# Side-chain swaps in a nanobody against acylphosphatase

The target was an acylphosphatase from Lactobacillaceae, a small enzyme that hydrolyzes acyl phosphates. Its modeled binding site was a mostly helical surface with adjoining loops, mixing nonpolar and charged residues.

Target sequence: MRAVTLQASGRVQGVGFRWATKVAADKCGVNGIVRNLMDGSVFIEAEGEDQRVQVFIDVIKQSPTDFGKVNKLIVNDVEPQNYHNFRITN

Starting nanobody (VHH, 124 residues): QVQLQESGGGLVQAGGSLRLSCTTSGRTSGIILISWFRQAPGEEREFVGAILLKSGKLYYADSVKGRFTISRDNAKNTFYLQMNSLKTEDTAVYYCAALAVQVSGGYSFLYGYWGQGTQVTVSS

Predicted structure:
Amino acid sequence: MRAVTLQASGRVQGVGFRWATKVAADKCGVNGIVRNLMDGSVFIEAEGEDQRVQVFIDVIKQSPTDFGKVNKLIVNDVEPQNYHNFRITN
Amino acid sequence: QVQLQESGGGLVQAGGSLRLSCTTSGRTSGIILISWFRQAPGEEREFVGAILLKSGKLYYADSVKGRFTISRDNAKNTFYLQMNSLKTEDTAVYYCAALAVQVSGGYSFLYGYWGQGTQVTVSS
């Protein structure tokens, strides 16, 4: 079990990034949340099996939409919250 | 918009090898990730491995690392799972899956696709 937070900066709001994040999370089999922050960045919590979490991180780094671009991604390891799904929380 | 067709499953003795194929068709230019999963009867679906197409980075579950290899043939739009040193525990239906970006109406969207699966049976 690995749990991380991600803070993605760049062209990440208003371009379908949160929905793409949810699709990526569901396909990778990780649970958590994604929401916009007031500073224009996107905050993500993700937890699951170690390799699934690493695949998810790498998908986000590559910017999973054609019209968005992740310029900076801050990754921190954290304690699991025991989510049962992946949700967009705003 | 993306179709996945698995092949190469079958019956094999323990210690043997099989190569599975996942042939992609349709709007394949948007594929960003190809994954392999497996499911034994009465078990949850298990991650086997993946390839991230842009970087070529490979991922393997600990249970198969060193025995299984993912590769691709761009000319054939085909991804392979080479399975060596097979064990009875590897018996399962194997699925390939794709994560793909598709553009519609000036927006990009991310879609997930599954193949129908191919049976691998490893006998002792």

All structures and binding effects were computed, and none was tested experimentally. Numbering runs sequentially along each chain and follows no antibody scheme. Each round applied swaps to the current lead, the best design so far, within the nanobody's binding loops, CDR1 to CDR3.

## Round 1: S108Q

Binder S108, in CDR3, lay against target D66 and F67 and hydrogen-bonded to the D66 backbone. The predicted effect of S108Q on binding was about nil, so the starting design remained the current lead. Glutamine made the same contacts, suggesting room for a longer, flexible polar side chain.

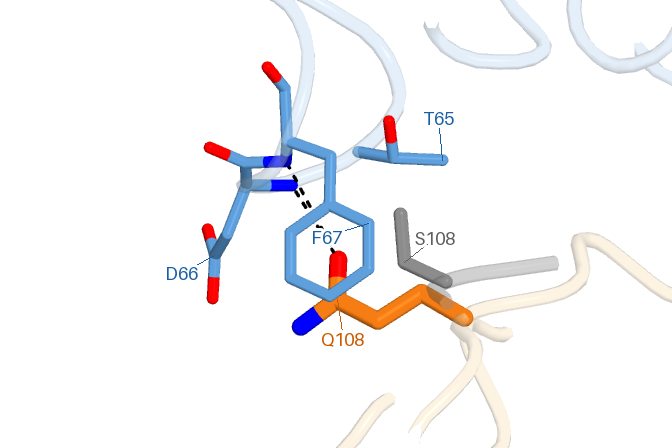
S108Q near target T65, D66 and F67, with the old side chain gray, the new one orange and target residues blue. Only one of the repeated predictions is pictured each time, with dashes for its possible hydrogen bonds; only those that persist from model to model count as bonds in the text.

## Round 2: Y59F

Binder Y59, in CDR2, rested on target Q54, V55 and D58 and hydrogen-bonded to D58. The computed verdict on Y59F was strongly detrimental, and it was dropped. No reliable bound arrangement emerged. Phenylalanine lacks only tyrosine's hydroxyl, so losing that hydrogen bond was the likely cause.

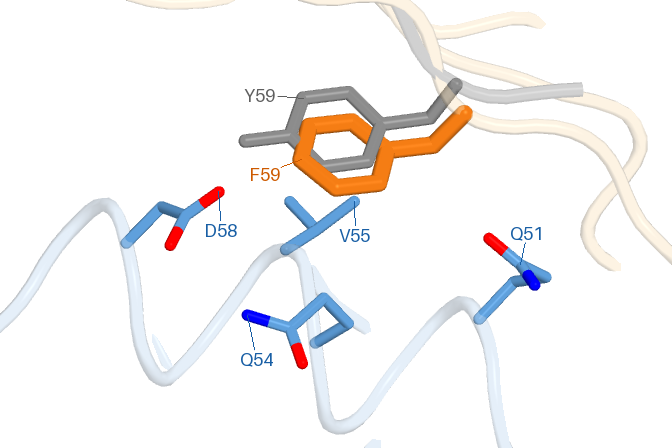
Y59F near target Q54, V55 and D58.

## Round 3: S108L

Leucine replaced the binder serine beside target D66 and F67. Think of S108L as a predicted downgrade to binding; it was not kept. Its contacts were uncertain, but leucine's side chain cannot hydrogen-bond, which may have loosened the hold on this target loop.

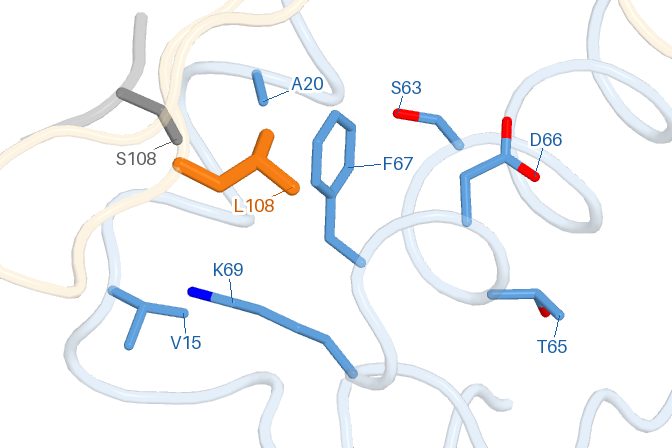
S108L near target T65, D66 and F67.

## Round 4: L53G/L110F

Binder L53, in CDR2, had no consistent target contact, while L110, in CDR3, sat against target A20, V23 and A24. Modeling suggested that L53G/L110F hindered recognition, and the current lead stood. The complex could not be placed confidently. Glycine's flexibility, phenylalanine's bulk or both could have been responsible.

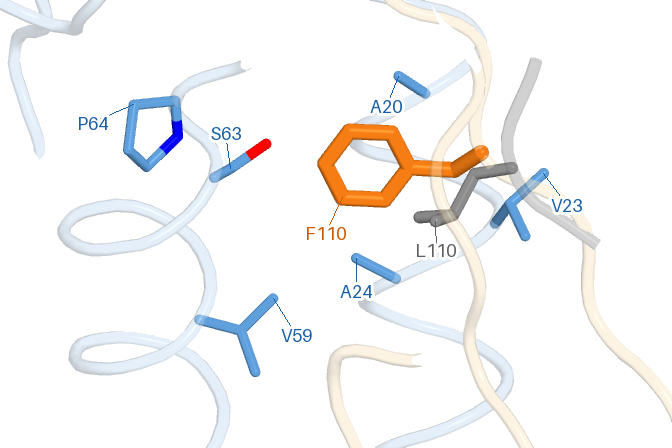
L110F near target A20, V23 and A24.

## Round 5: Y59R/L110D

These swaps charged two binder positions: Y59, which bonded to target D58, and L110, which covered target A20, V23 and A24. The variant was predicted to lose much affinity and was discarded. Its geometry was unresolved. Aspartate probably suited the nonpolar patch poorly, though its effect could not be separated from the loss of tyrosine.

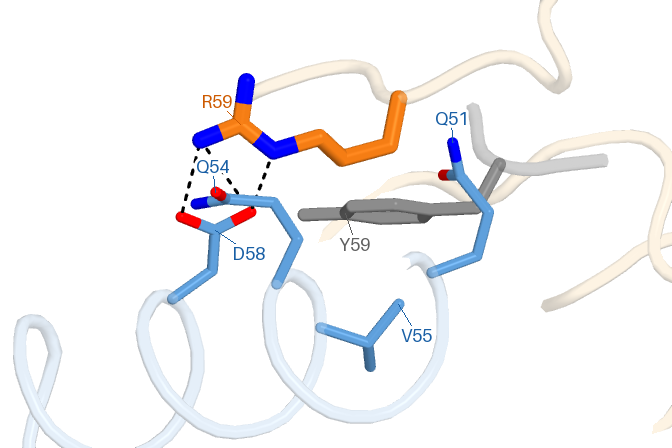
Y59R near target Q54, V55 and D58.

## Round 6: L33Y/G106A

Binder L33, in CDR1, leaned on target V55, and G106, in CDR3, grazed target F67. Incorporating L33Y/G106A sharply reduced predicted affinity, so neither swap was kept. No dependable structure resulted. Both residues grew, making crowding plausible at either position.

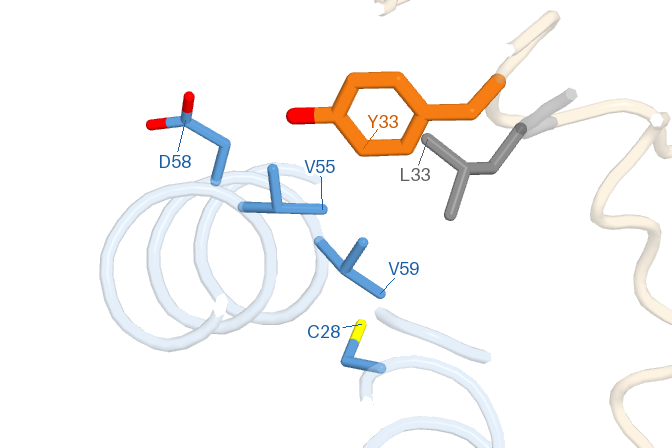
L33Y near target C28, V55, D58 and V59.

## Round 7: L110F

This time the binder leucine over target A20, V23 and A24 was swapped alone. The predicted effect of L110F was unfavorable, and it was set aside. The new contacts were unclear, but a rigid ring may have fitted this helix less well. This swap could account for the round 4 loss, without proving L53G harmless.

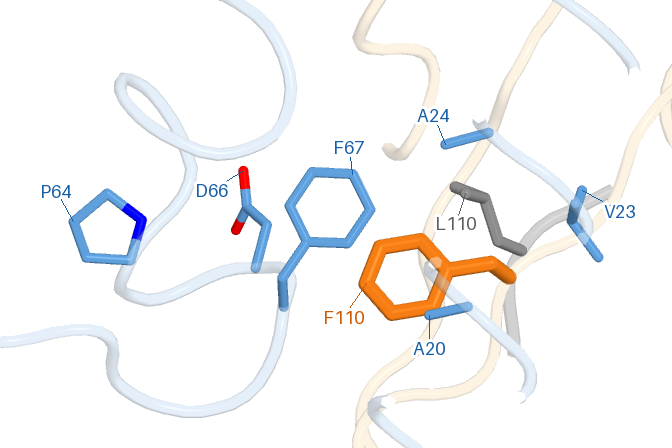
L110F near target A20, V23, A24 and F67.

## Round 8: S108P

Proline replaced the binder serine that bonded to the backbone of target D66. The computed verdict was detrimental, leaving the current lead in place. The binding mode was uncertain. Proline donates no hydrogen bond and restricts the backbone, and either property could have mattered.

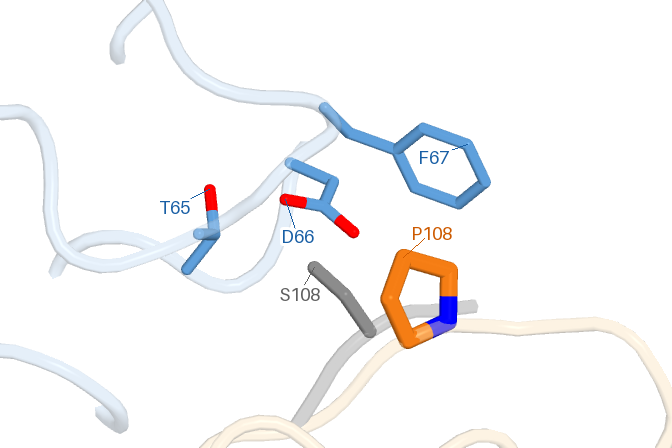
S108P near target T65, D66 and F67.

## Round 9: Y59W/Y107L

Binder Y59 engaged target Q54, V55 and D58, while Y107, in CDR3, only brushed target F67. Think of Y59W/Y107L as a modeled downgrade to binding; it went no further. No trustworthy placement was found. Tryptophan may have failed to reproduce tyrosine's bonding geometry, although Y107L could also have contributed.

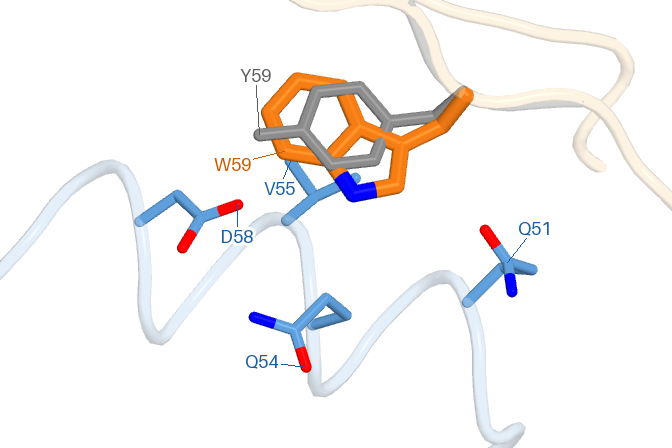
Y59W, overlaid on the earlier design's pose, near target Q54, V55 and D58.

## Round 10: L99D

Binder L99, in CDR3, nestled against target V23, A24 and K27. Modeling suggested that L99D severely hindered recognition, and it was rejected. Its contacts could not be assigned. Stripping water from a charge beside nonpolar residues probably cost more than attraction to the target lysine could repay.

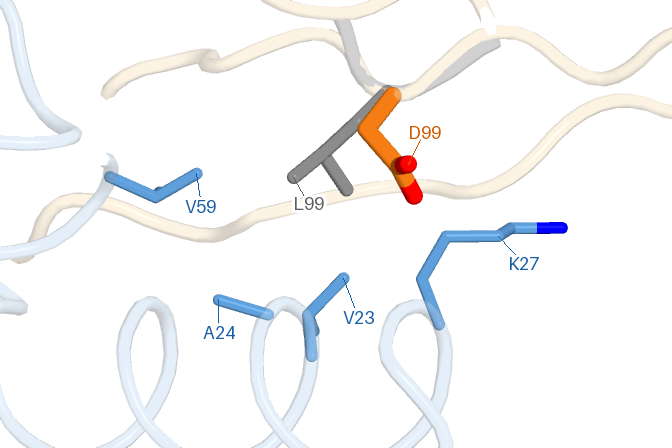
L99D, overlaid on the earlier design's pose, near target V23, A24 and K27.

## Round 11: S108Y

Tyrosine replaced the binder serine next to target D66 and F67. The variant was expected to lose affinity and was not retained. It gave no settled complex. Tyrosine has a hydroxyl, but its bulky ring may have prevented the hydrogen bond seen with serine and glutamine.

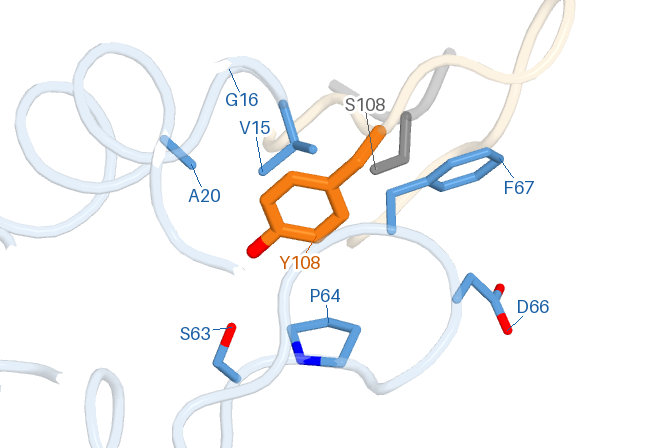
S108Y near target P64, D66 and F67.

## Round 12: Y107H

Binder Y107 made only glancing contact with target F67. Incorporating Y107H left predicted affinity about the same, and the current lead stayed. Histidine touched that residue just as lightly, consistent with a peripheral position that accepted either ring.

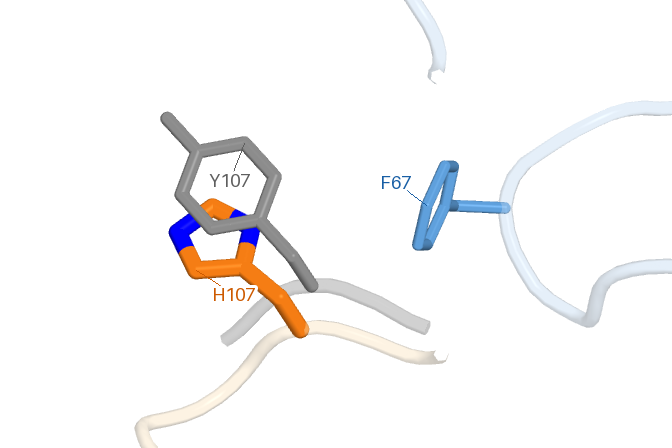
Y107H near target F67.

## Round 13: Y59L/Y111N

Binder Y59 bonded to target D58, and Y111, in CDR3, skimmed target V23. The predicted effect of Y59L/Y111N was highly unfavorable, and both swaps were dropped. The interface could not be modeled reliably. Losing the Y59 hydroxyl was a plausible cause, given round 2, but Y111N was never tested alone.

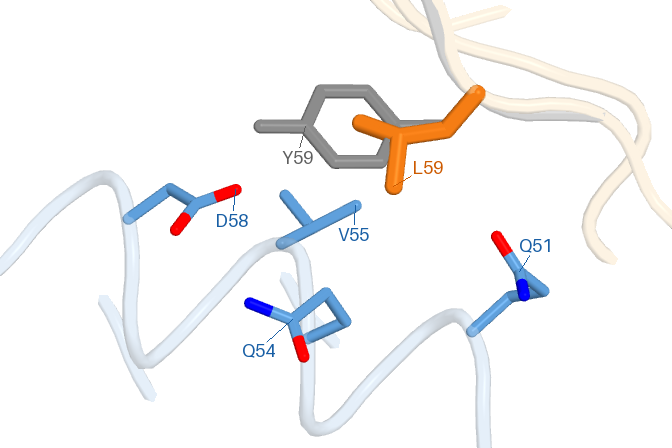
Y59L, overlaid on the earlier design's pose, near target Q54, V55 and D58.

## Round 14: G112W

Binder G112, in CDR3, lay just within reach of target V23 and K27. The computed verdict on G112W was severely detrimental, so glycine stayed. No clear bound structure emerged. There may have been no room for tryptophan, or the loop may have needed glycine's backbone freedom.

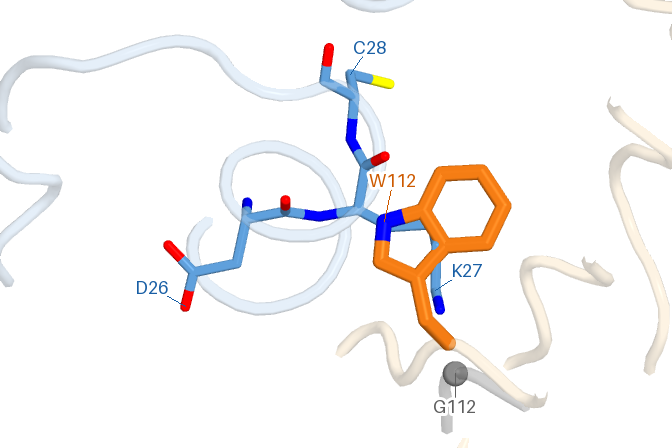
G112W, overlaid on the earlier design's pose, near target D26, K27 and C28.

## Round 15: S55T/V103T

Binder S55, in CDR2, had no lasting target contact, and V103, in CDR3, scarcely met target D66. Think of S55T/V103T as a large predicted upgrade to binding; it became the current lead. Binder T55 grazed target Q62, and binder T103 grazed target D66. Such faint contacts did not explain the gain, and neither swap could be credited alone.

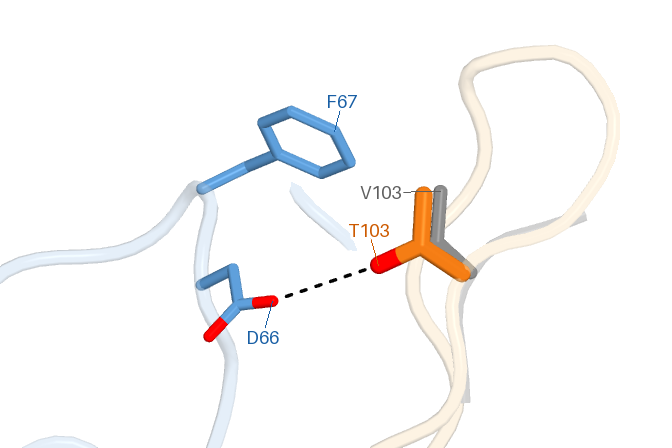
V103T near target D66 and F67.

## Round 16: Y111V

In the current lead, binder Y111 lightly touched target V23. Modeling suggested that Y111V enhanced recognition, and it was carried forward with both threonines. Valine's contact was equally marginal, leaving the gain unexplained. Its smaller nonpolar side chain perhaps helped CDR3 settle.

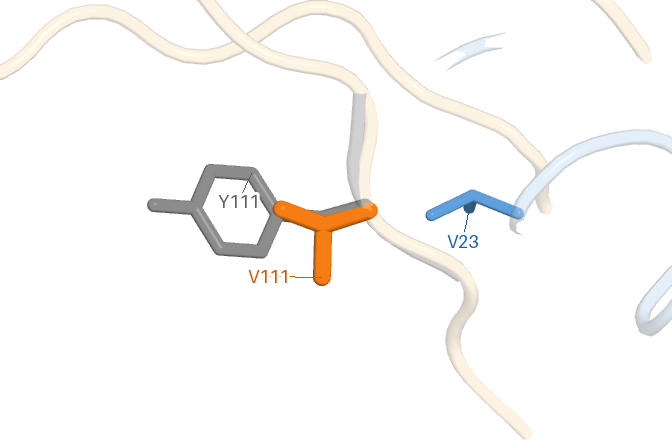
Y111V near target V23.

## Round 17: A97G

Binder A97, at the base of CDR3, barely reached target K27. The A97G variant was predicted to gain affinity and became the current lead. Glycine kept the same slight contact, which offered no explanation, although removing a methyl group might have let the loop adjust.

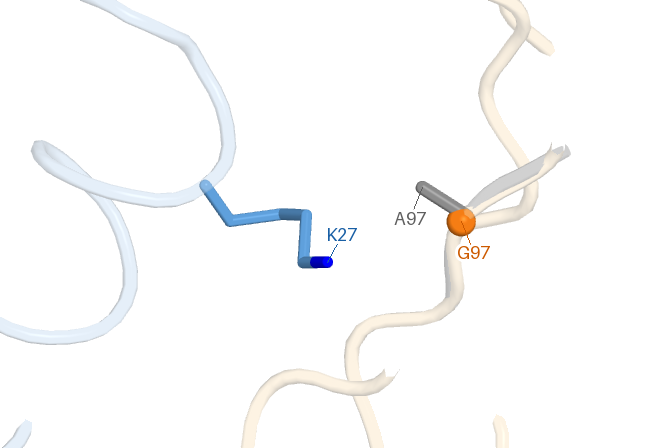
A97G near target K27.

## The best design

The overall best carried S55T/A97G/V103T/Y111V and was predicted to bind far better than the start, with a confidently modeled interface.

Final sequence: QVQLQESGGGLVQAGGSLRLSCTTSGRTSGIILISWFRQAPGEEREFVGAILLKTGKLYYADSVKGRFTISRDNAKNTFYLQMNSLKTEDTAVYYCGALAVQTSGGYSFLVGYWGQGTQVTVSS

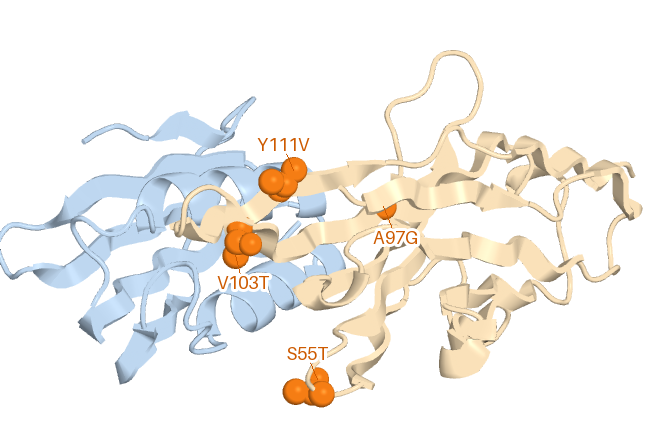
The final complex, with the target pale blue, the binder pale orange and side chains that differ from the start as orange spheres.

## What this target wants from a binder

The predictions favored aliphatic side chains against the target's helices: binder L99 and L110 on the patch spanning target A20, V23, A24 and K27, and binder L33 on target V55. The binder's framework contributed too, with F47 against target Q51, R52 and V55, and W114 against target K27.

Among polar contacts, they favored tyrosine at binder position 59, hydrogen-bonded to target D58, which also formed a salt bridge with binder K57. At binder position 108, serine or glutamine preserved a hydrogen bond to target D66.

The swaps to avoid, by these predictions, were phenylalanine at binder position 59, aspartate at 99, phenylalanine at 110, tryptophan at 112, and leucine, proline or tyrosine at 108. The modeled gains came from keeping the main contacts and using compact residues at the binder's margins: threonines together at 55 and 103, valine at 111 and glycine at 97.